The target sequence, zinc-ribbon domain-containing protein from Atribacterota, possibly one domain of it: MVLEGEVLKNYWNIFRLKMHLRSLIGEKDQGFLSLGKKAFQLIHDKELEREDLKENVQEILSIEDEIDQVREALHREMGQPPRKQCQSCGKYIDTYARYCPHCGNIQERSKSE
The starting binder, an antibody Fv with heavy chain HC and light chain LC: VH: QVQLVQSGSELKKPGASVKVSCKASEYLSRKLYMNWVKQAPGQGFEWMGWILTYIDETTYAQGFTGRFVFSLDTSVSTAYLQISSLKAEDTATYYCANHFHKALAYWGQGTTVTVSS VL: DVVMTQTPPSLPVNPGEPASISCRSSQSLLDSNGDNLLHWYLQKPGQSPQLLIYKASNRLSGVPDRFSGSGSGTDFTLKISWVEAEDVGVYFCSQGNYEPSTFGGGTKLEIK

Here is the predicted structure of the unmutated complex.
């Protein structure tokens, strides 16, 4: 079955991208944890300066950018519909997101568009 | 702190081949795309295409579909650009680069390939 | 391919003077997120390009405040509120909204 080779390659590409996406989400969660711990300590010990958290925020933004790239690549490999836009801030979010990760607002379900 | 370190400049004769390397100084597990960009002497930039680090997919810009091959060796965090059948018009500095916010933000230092009789 | 038209091609300025570089694209660079995927680079003599401004107006960390980007759609501007000797080099705009990514022809900034 000649087409089976291409289907299997596509299936492995999707699997590998999903594993990478899971790893990036874990890295992002650790980034937020580190940011929260540092911010908490600075607020309780002294007046917080904007520059104190700059590196943590930049790292999280970099990871979010990579997550967006991986999701775009997954969409290409799977033929899935584009991500949805947040109803409040307009940023693209996961199709199944209940809350916008950028602004926090609740989202309608988008099973039919 | 991603740093891309490229192999040294090369002097080649027409018809030869060259393989430019681009090594990440830190682990690049996070970066999905490696882009290649050409800058001919005294000219601007030409995007050549990209290779995806986690899957065996490449895209070549229209002028780079033939003699140009992108590859990876993930065990040493290194991307490669191979140019076969070198022509005088291939004389250029070649850069590898990663994205940030869809901009080419992290660039190697460049590898100058000179093709001369 | 999206054509990026950059003016002027050469820009001699005295130290401390402002500078302004224009970039026009043949197609809108506004993406589906509402971001203008227009980026500004400086290539100093003998160096690789360095990103200054991404998505039209966002200064990369470490880039001096005297650099600013503006514009939307097809018309974009990089401004330097006062030029310093270290700003010498060739400035490029690029677009990241369409494949292939394309670059402007460059603006050579010189101290004079």
């Amino acid at each position: 079955m000649v087409l089976e080779g291409e289907v299997l390659k596509n299936y492995w590409n999707i699997f590998r991208l999903k594993m990478h996406l899971r790893s990036l989400i874990g890295e992002k969660d650790q980034g937020f944890l580190s940011l929260g711990k540092k911010a908490f300590q600075l607020i309780h010990d002294k007046e917080l300066e904007r520059e104190d958290l700059k590196e943590n925020v930049q790292e999280i933004l970099s990871i979010e950018d990579e997550i967006d790239q991986v999701r775009e690549a997954l969409h290409r490999e799977m033929g899935q519909p584009p991500r949805k836009q947040c109803q409040s801030c307009g940023k693209y979010i996961d199709t199944y997101a209940r809350y916008c990760p950028h602004c926090g607002n609740i989202q309608e379900r988008s099973k039919s568009e | 702190q991603v740093q891309l370190v490229q192999s040294g400049s090369e002097l080649k004769k027409p018809g030869a081949s060259v393989k430019v390397s681009c090594k990440a100084s830190e682990y690049l597990s996070r970066k999905l795309y490696m882009n290649w960009v050409k800058q001919a002497p005294g000219q601007g930039f030409e995007w050549m295409g990209w290779i995806l680090t986690y899957i065996d997919e490449t895209t070549y810009a229209q002028g780079f579909t033939g003699r140009f091959v992108f590859s990876l060796d993930t065990s040493v965090s290194t991307a490669y650009l191979q140019i076969s059948s070198l022509k005088a018009e291939d004389t250029a500095t070649y850069y590898c680069a990663n994205h940030f916010h869809k901009a080419l933000a992290y660039w190697g230092q460049g590898t100058t390939v000179t093709v001369s009789s | 391919d999206v054509v990026m038209t950059q003016t002027p091609p050469s820009l001699p300025v005295n130290p401390g003077e402002p500078a302004s570089i224009s970039c026009r694209s043949s197609q809108s660079l506004l993406d589906s997120n509402g971001d203008n995927l227009l980026h500004w680079y400086l290539q100093k003599p003998g160096q690789s390009p360095q990103l200054l401004i991404y998505k039209a107006s966002n200064r990369l960390s470490g880039v001096p405040d005297r650099f600013s980007g503006s514009g939307s759609g097809t018309d974009f501007t990089l401004k330097i509120s006062w030029v310093e000797a270290e700003d010498v080099g060739v400035y490029f705009c690029s677009q990241g909204n369409y494949e292939p990514s394309t670059f402007g022809g460059g603006t050579k900034l010189e101290i004079k």

We number residues sequentially along each chain. Every structure here, and every verdict on whether a substitution helps or hurts, comes from computation; none has been checked by experiment.

The modelled site is a helical surface of the target. It is rich in acids (E27, E59, D65, E66, E72, E77), with apolar patches around L17 and V70 and a few basic residues such as R16 and R76.

HC does the work in the starting model. In CDR-H1, R30 forms salt bridges with target E27 and E59, K31 pairs with E66, L32 packs against Q69 and V70, and Y33 packs on Q69 and hydrogen-bonds to R76. In CDR-H2, Y54 lies on H20, I55 packs against N13, L17 and E77, and E57 hydrogen-bonds to N13 despite sitting near the like-charged E77. In CDR-H3, F100 packs on S62, the backbone of H101 hydrogen-bonds to D65, and K102 forms a salt bridge with E72.

## Variant 1: HC L52N

The substitution L52N, in CDR-H2, is predicted to be neutral, so the working design stays as it is. L52 makes only slight contact with target R76, and N52 makes no steady contact at all. Nearby, the Y54 backbone gains a hydrogen bond to R16, while Y33 loses its packing on Q69. Our inference is that a side chain with so little contact has little to lose.

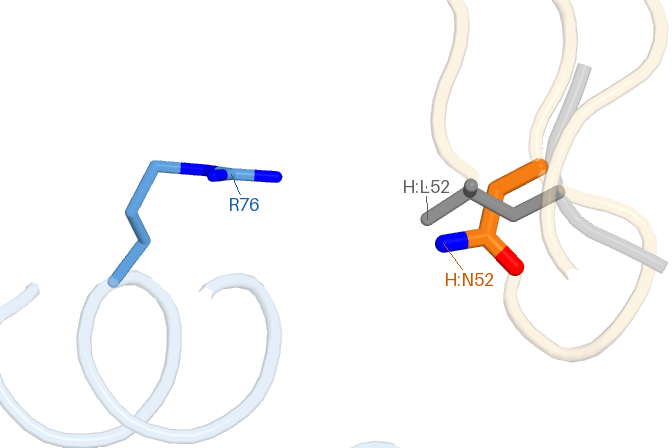
HC L52N beside target R76, with the old side chain in gray, the new one in orange and the target in blue. Each close-up shows one of several predicted models, with close polar atoms joined by dashes; the text goes by what most predictions agree on, which may be fewer bonds.

## Variant 2: HC L32R

With L32R, in CDR-H1, predicted binding is much weaker, and we set the variant aside. L32 packs on target Q69 and V70, and its backbone hydrogen-bonds to E66. For R32 the model finds no placement it trusts. Probably a long charged side chain is a poor replacement for leucine beside apolar V70, even with an acid close by.

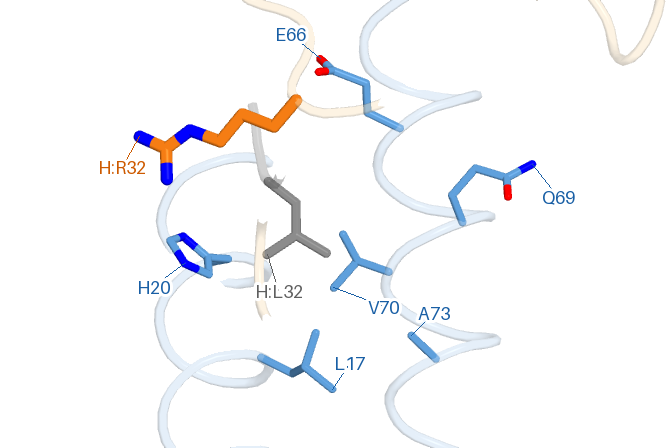
HC L32R, with target L17, H20, E66, Q69, V70 and A73.

## Variant 3: HC R30W and HC K102N

This variant joins R30W in CDR-H1 to K102N in CDR-H3, and it comes out far behind in the prediction. The working design is unchanged. R30 forms salt bridges with target E27 and E59, and K102 forms one with E72. Neither new residue is placed reliably. Both substitutions remove a positive charge facing acids, which likely costs binding, but the pair cannot tell us which matters more.

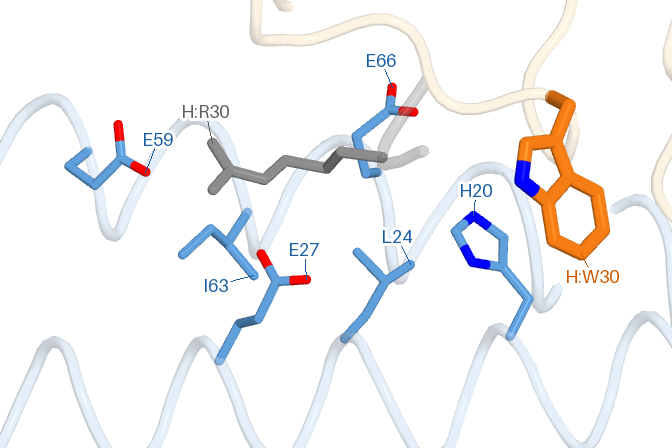
HC R30W laid onto the earlier design's pose, with target H20, L24, E27, E59, I63 and E66.

## Variant 4: HC I55Q

I55Q, in CDR-H2, is predicted to be strongly deleterious, and we do not keep it. I55 packs on target N13, L17 and E77, whereas the position of Q55 is too uncertain to read. Glutamine is not much different in size but it is polar, so the likely loss is apolar contact with L17.

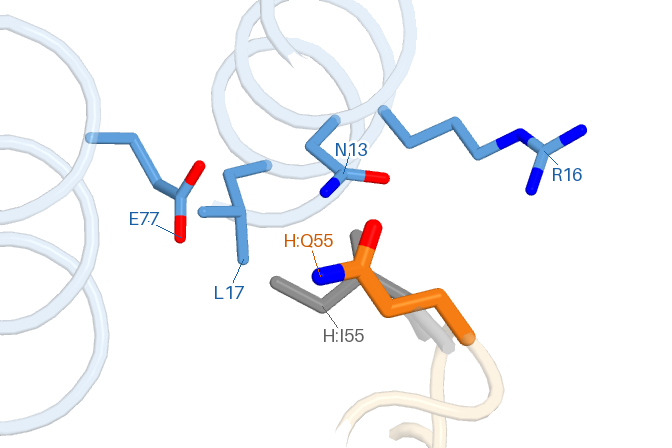
HC I55Q laid onto the earlier design's pose, with target N13, R16, L17 and E77.

## Variant 5: HC H99Q and HC F100K

H99Q and F100K, neighbors in CDR-H3, together make a poorer predicted binder, so the working design stands. H99 makes only slight contact with target D65 and Q69; F100 packs on S62. The model gives no dependable placement for either replacement. Losing the aromatic ring at 100 may contribute, but the two substitutions are never separated.

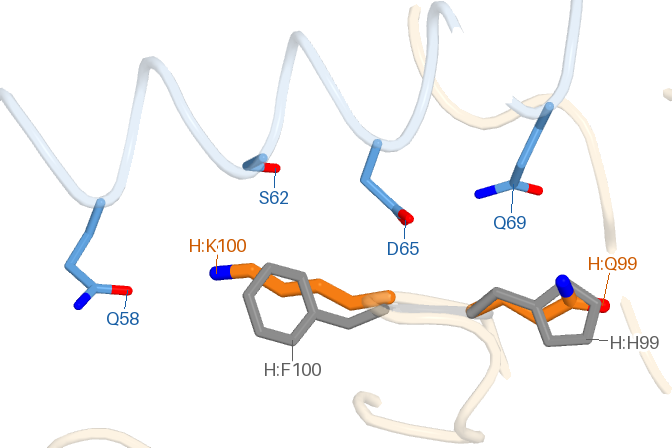
HC H99Q and F100K laid onto the earlier design's pose, with target Q58, S62, D65 and Q69.

## Variant 6: HC L52W and HC I55T

Here L52W and I55T change CDR-H2 together, and the combination is predicted to be severely damaging. It goes no further. L52 only grazes target R76, while I55 packs on N13, L17 and E77. The new side chains cannot be located with confidence. Threonine is smaller and more polar than isoleucine, which may weaken the contact with L17, though the bulky W52 could share the blame.

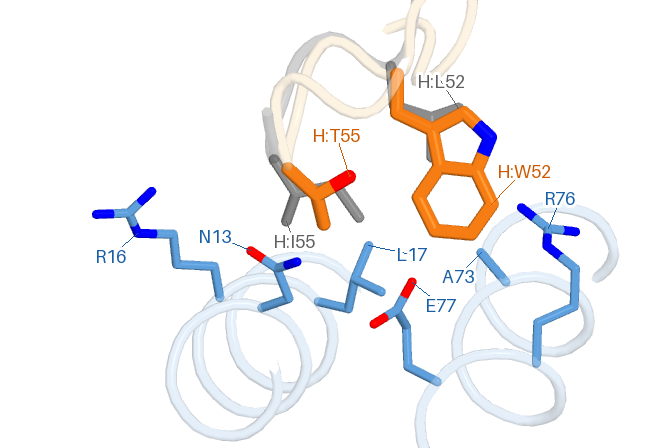
HC L52W and I55T laid onto the earlier design's pose, with target N13, R16, L17, A73, R76 and E77.

## Variant 7: LC E99L

The LC substitution E99L, in CDR-L3, is predicted to be advantageous, and it joins the working design. Neither E99 nor L99 makes a steady contact with the target, so the contacts do not explain the gain. One tentative idea is that removing a negative charge eases long-range repulsion from this acidic surface.

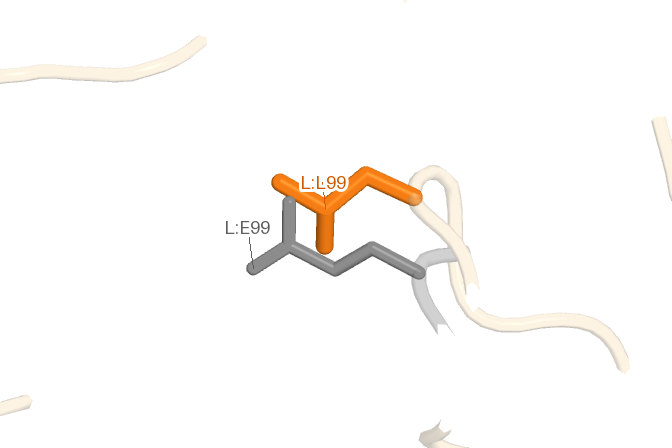
LC E99L, with no target residue close enough to be drawn.

## Variant 8: HC Y33E

Y33E, in CDR-H1, makes a far poorer predicted binder, and the working design keeps its tyrosine. Y33 packs on target Q69 and hydrogen-bonds to R76. E33 has no trustworthy position in the model. Glutamate's charge is opposite to that of R76, yet this does not rescue the variant; the missing aromatic ring is a plausible reason.

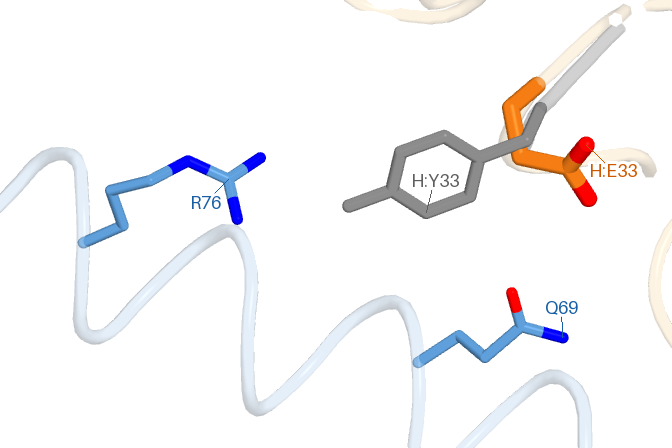
HC Y33E laid onto the earlier design's pose, with target Q69 and R76.

## Variant 9: HC Y54V

Y54V, in CDR-H2, comes out ahead in the prediction and is carried forward alongside LC E99L. Y54 packs on target H20 and hydrogen-bonds to it. V54 gives up that hydrogen bond but packs on R16, L17 and H20. Elsewhere, HC Y27 gains a hydrogen bond to S62. A compact apolar side chain probably suits the neighborhood of L17.

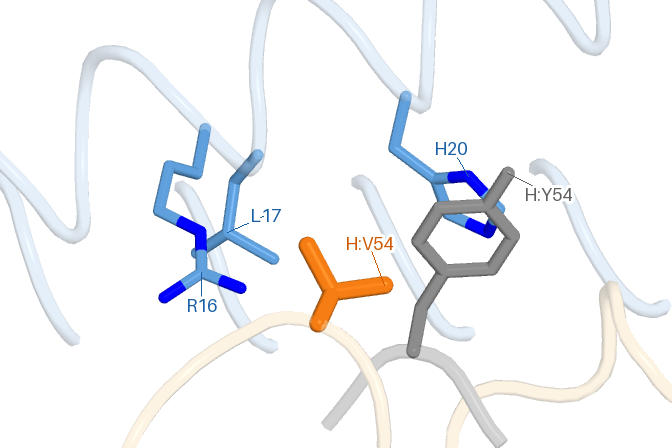
HC Y54V, with target R16, L17 and H20.

## Variant 10: LC Y98F

For Y98F, in CDR-L3 of LC, predicted binding is essentially unchanged, and we leave the working design alone. The substitution removes a hydroxyl and keeps the ring. Neither residue steadily touches the target, which fits the flat result.

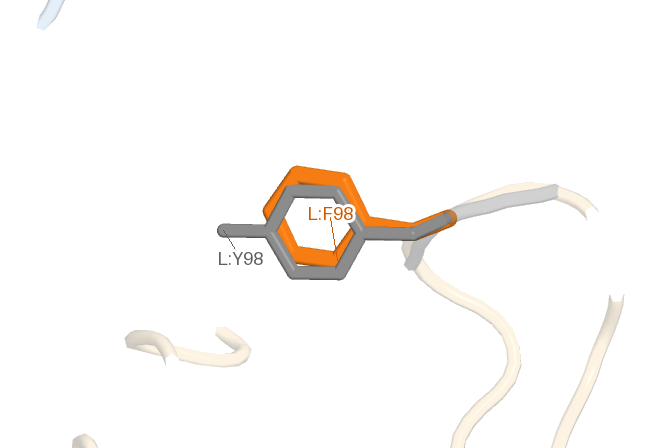
LC Y98F, the old binder laid onto the new pose, with no target residue close enough to be drawn.

## Variant 11: HC R30T and HC H101K

R30T in CDR-H1 and H101K in CDR-H3 arrive together, and predicted binding is much weaker. Neither is kept. In the current model R30 forms a salt bridge with target E27, packs on E27 and L24, and hydrogen-bonds to H20 through its backbone. H101 packs on D65 and makes a backbone hydrogen bond to it. Neither replacement settles into a reliable pose. Losing the positive charge at 30 is a reasonable suspect, but this variant alone cannot prove it.

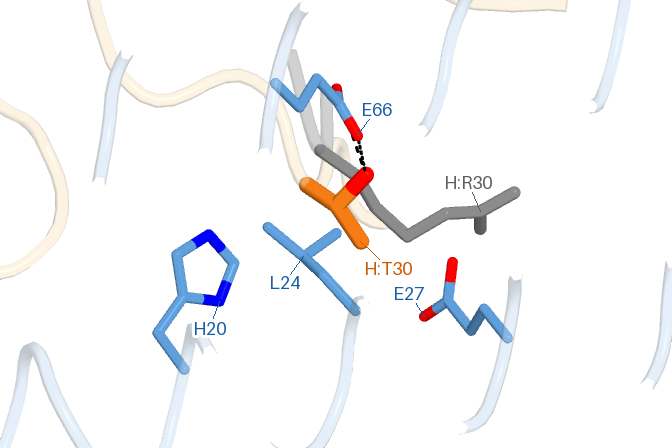
HC R30T, with target H20, L24, E27 and E66.

## Variant 12: HC L52N and LC Y98H

L52N returns, now paired with Y98H on LC, and the pair is predicted to be beneficial. Both substitutions enter the working design. Neither N52 nor H98 steadily touches the target, but the whole pose shifts. HC Y27 now packs on target E27 and hydrogen-bonds to it, giving up its bond to S62. HC E26 comes near the like-charged E59, the R30 backbone loses its bond to H20, and Y33 loses its packing on Q69. These mixed changes do not explain the gain. L52N alone was neutral on the starting design, and Y98H is never tested alone, so the credit stays with the pair.

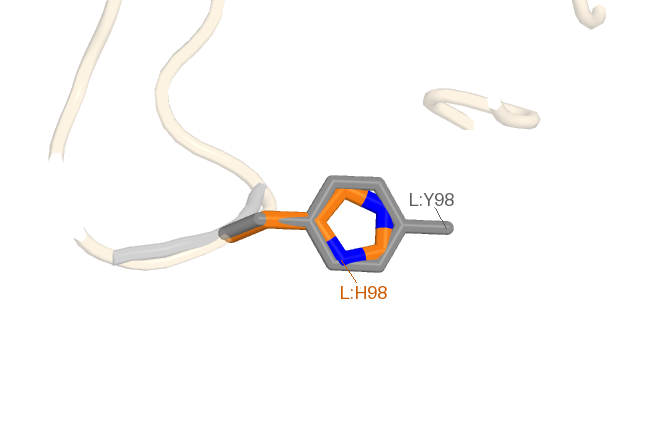
LC Y98H, the old binder laid onto the new pose, with no target residue close enough to be drawn.

## Variant 13: HC H101K

H101K, now on its own, is predicted to be tolerated with no real change, so the working design keeps histidine. Before and after, residue 101 makes a backbone hydrogen bond to target D65. HC E57 also gains packing on K9. Since the listed contact at 101 comes from the backbone, a new side chain may matter little. This result shifts suspicion for variant 11 toward R30T, although the background has changed since then.

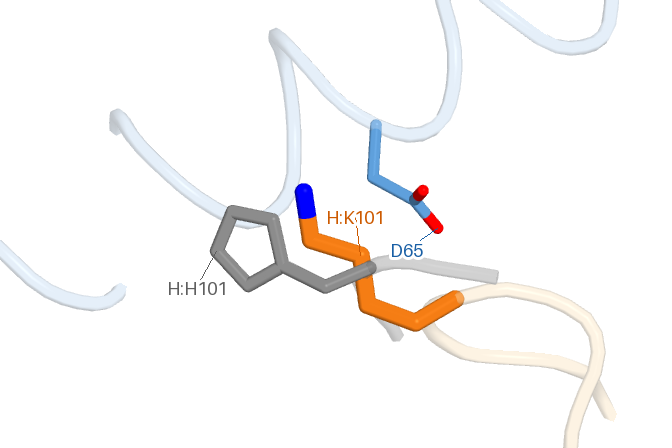
HC H101K, with target D65.

## Variant 14: HC Y33T and HC K102S

Y33T in CDR-H1 and K102S in CDR-H3 together come out far behind in the prediction, and both are dropped. Y33 hydrogen-bonds to target R76, and K102 forms a salt bridge with E72. The model cannot place T33 or S102 with any certainty. One substitution removes an aromatic ring and the other a positive charge; either loss could hurt, and the pair does not separate them.

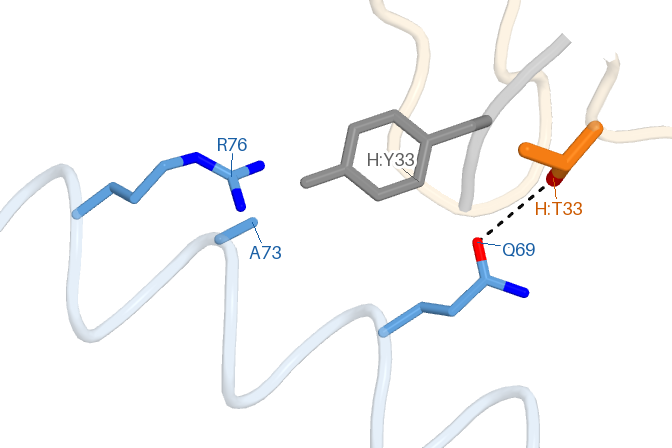
HC Y33T, with target Q69, A73 and R76.

## Variant 15: HC I55W

I55W, in CDR-H2, is predicted to be highly deleterious, and isoleucine remains. I55 packs on target N13 and L17. W55 is apolar enough but much larger, and its pose is unresolved. Lack of room for the bulk is the likely problem.

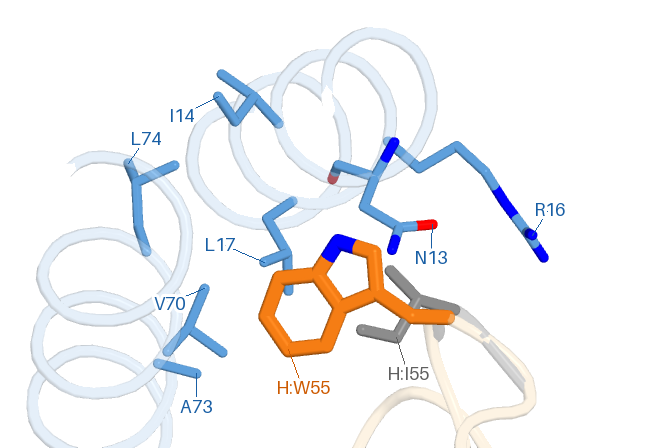
HC I55W laid onto the earlier design's pose, with target N13, I14, R16, L17, V70, A73 and L74.

## Variant 16: HC I55Y

With I55Y, at the same CDR-H2 position, predicted binding is again much weaker, and the working design is retained. The contacts at stake are those of I55 with target N13 and L17. Y55 has no dependable placement. Like tryptophan, tyrosine is bulkier than isoleucine, so size again seems the likeliest objection.

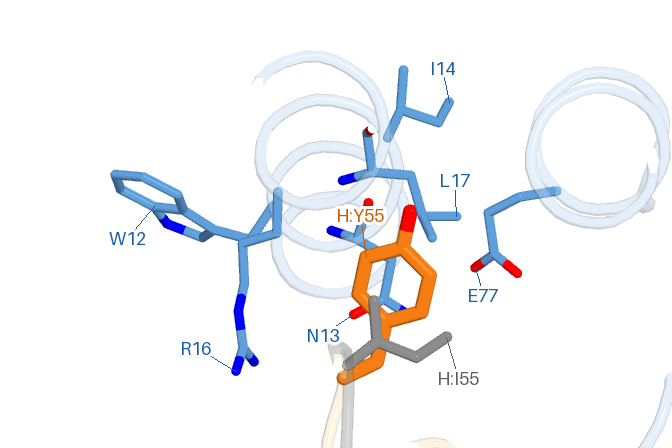
HC I55Y laid onto the earlier design's pose, with target W12, N13, I14, R16, L17 and E77.

## The final design

The best design overall is the one reached at variant 12, carrying HC L52N, HC Y54V, LC Y98H and LC E99L: VH: QVQLVQSGSELKKPGASVKVSCKASEYLSRKLYMNWVKQAPGQGFEWMGWINTVIDETTYAQGFTGRFVFSLDTSVSTAYLQISSLKAEDTATYYCANHFHKALAYWGQGTTVTVSS VL: DVVMTQTPPSLPVNPGEPASISCRSSQSLLDSNGDNLLHWYLQKPGQSPQLLIYKASNRLSGVPDRFSGSGSGTDFTLKISWVEAEDVGVYFCSQGNHLPSTFGGGTKLEIK

It is a far better predicted binder than the start, and its modelled interface earns moderate confidence. R30 now pairs with target E59, hydrogen-bonds to S62 and packs on I63. On LC, S61 hydrogen-bonds to Q58.

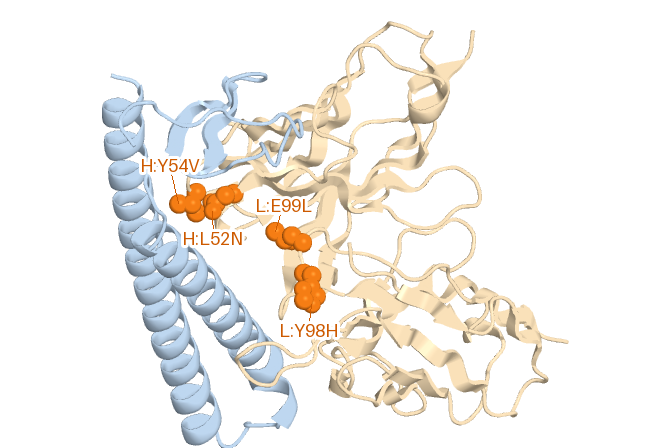
The whole final complex, with the target in pale blue, the binder in pale orange and the side chains that differ from the start as orange spheres.

## What this target wants from a binder

The predictions favor an HC-led interface that puts compact apolar side chains against the L17 and V70 patches and positive charge against the acids.

HC 55 is the clearest case. It wants isoleucine: polar glutamine and bulky tryptophan or tyrosine each fail alone, and threonine fails in a pair. HC 54 favors valine over tyrosine. HC 32 favors leucine, with arginine the only alternative tried.

HC 33 favors tyrosine; glutamate fails alone and threonine fails in a pair. Keeping arginine at HC 30 and lysine at HC 102 looks wise, since they face acids, but every test of them comes in a pair. Phenylalanine at HC 100 is likewise supported only by a paired loss.

HC 101 tolerates lysine, and HC 52 tolerates asparagine. In LC CDR-L3, leucine at 99 helps for reasons the contacts do not show, and histidine at 98 is supported only alongside L52N.

What to avoid, then, is polarity or bulk at HC 55, arginine at HC 32, and the loss of tyrosine at HC 33. Giving up positive charge opposite the target's acids is also a risk, though a less certain one.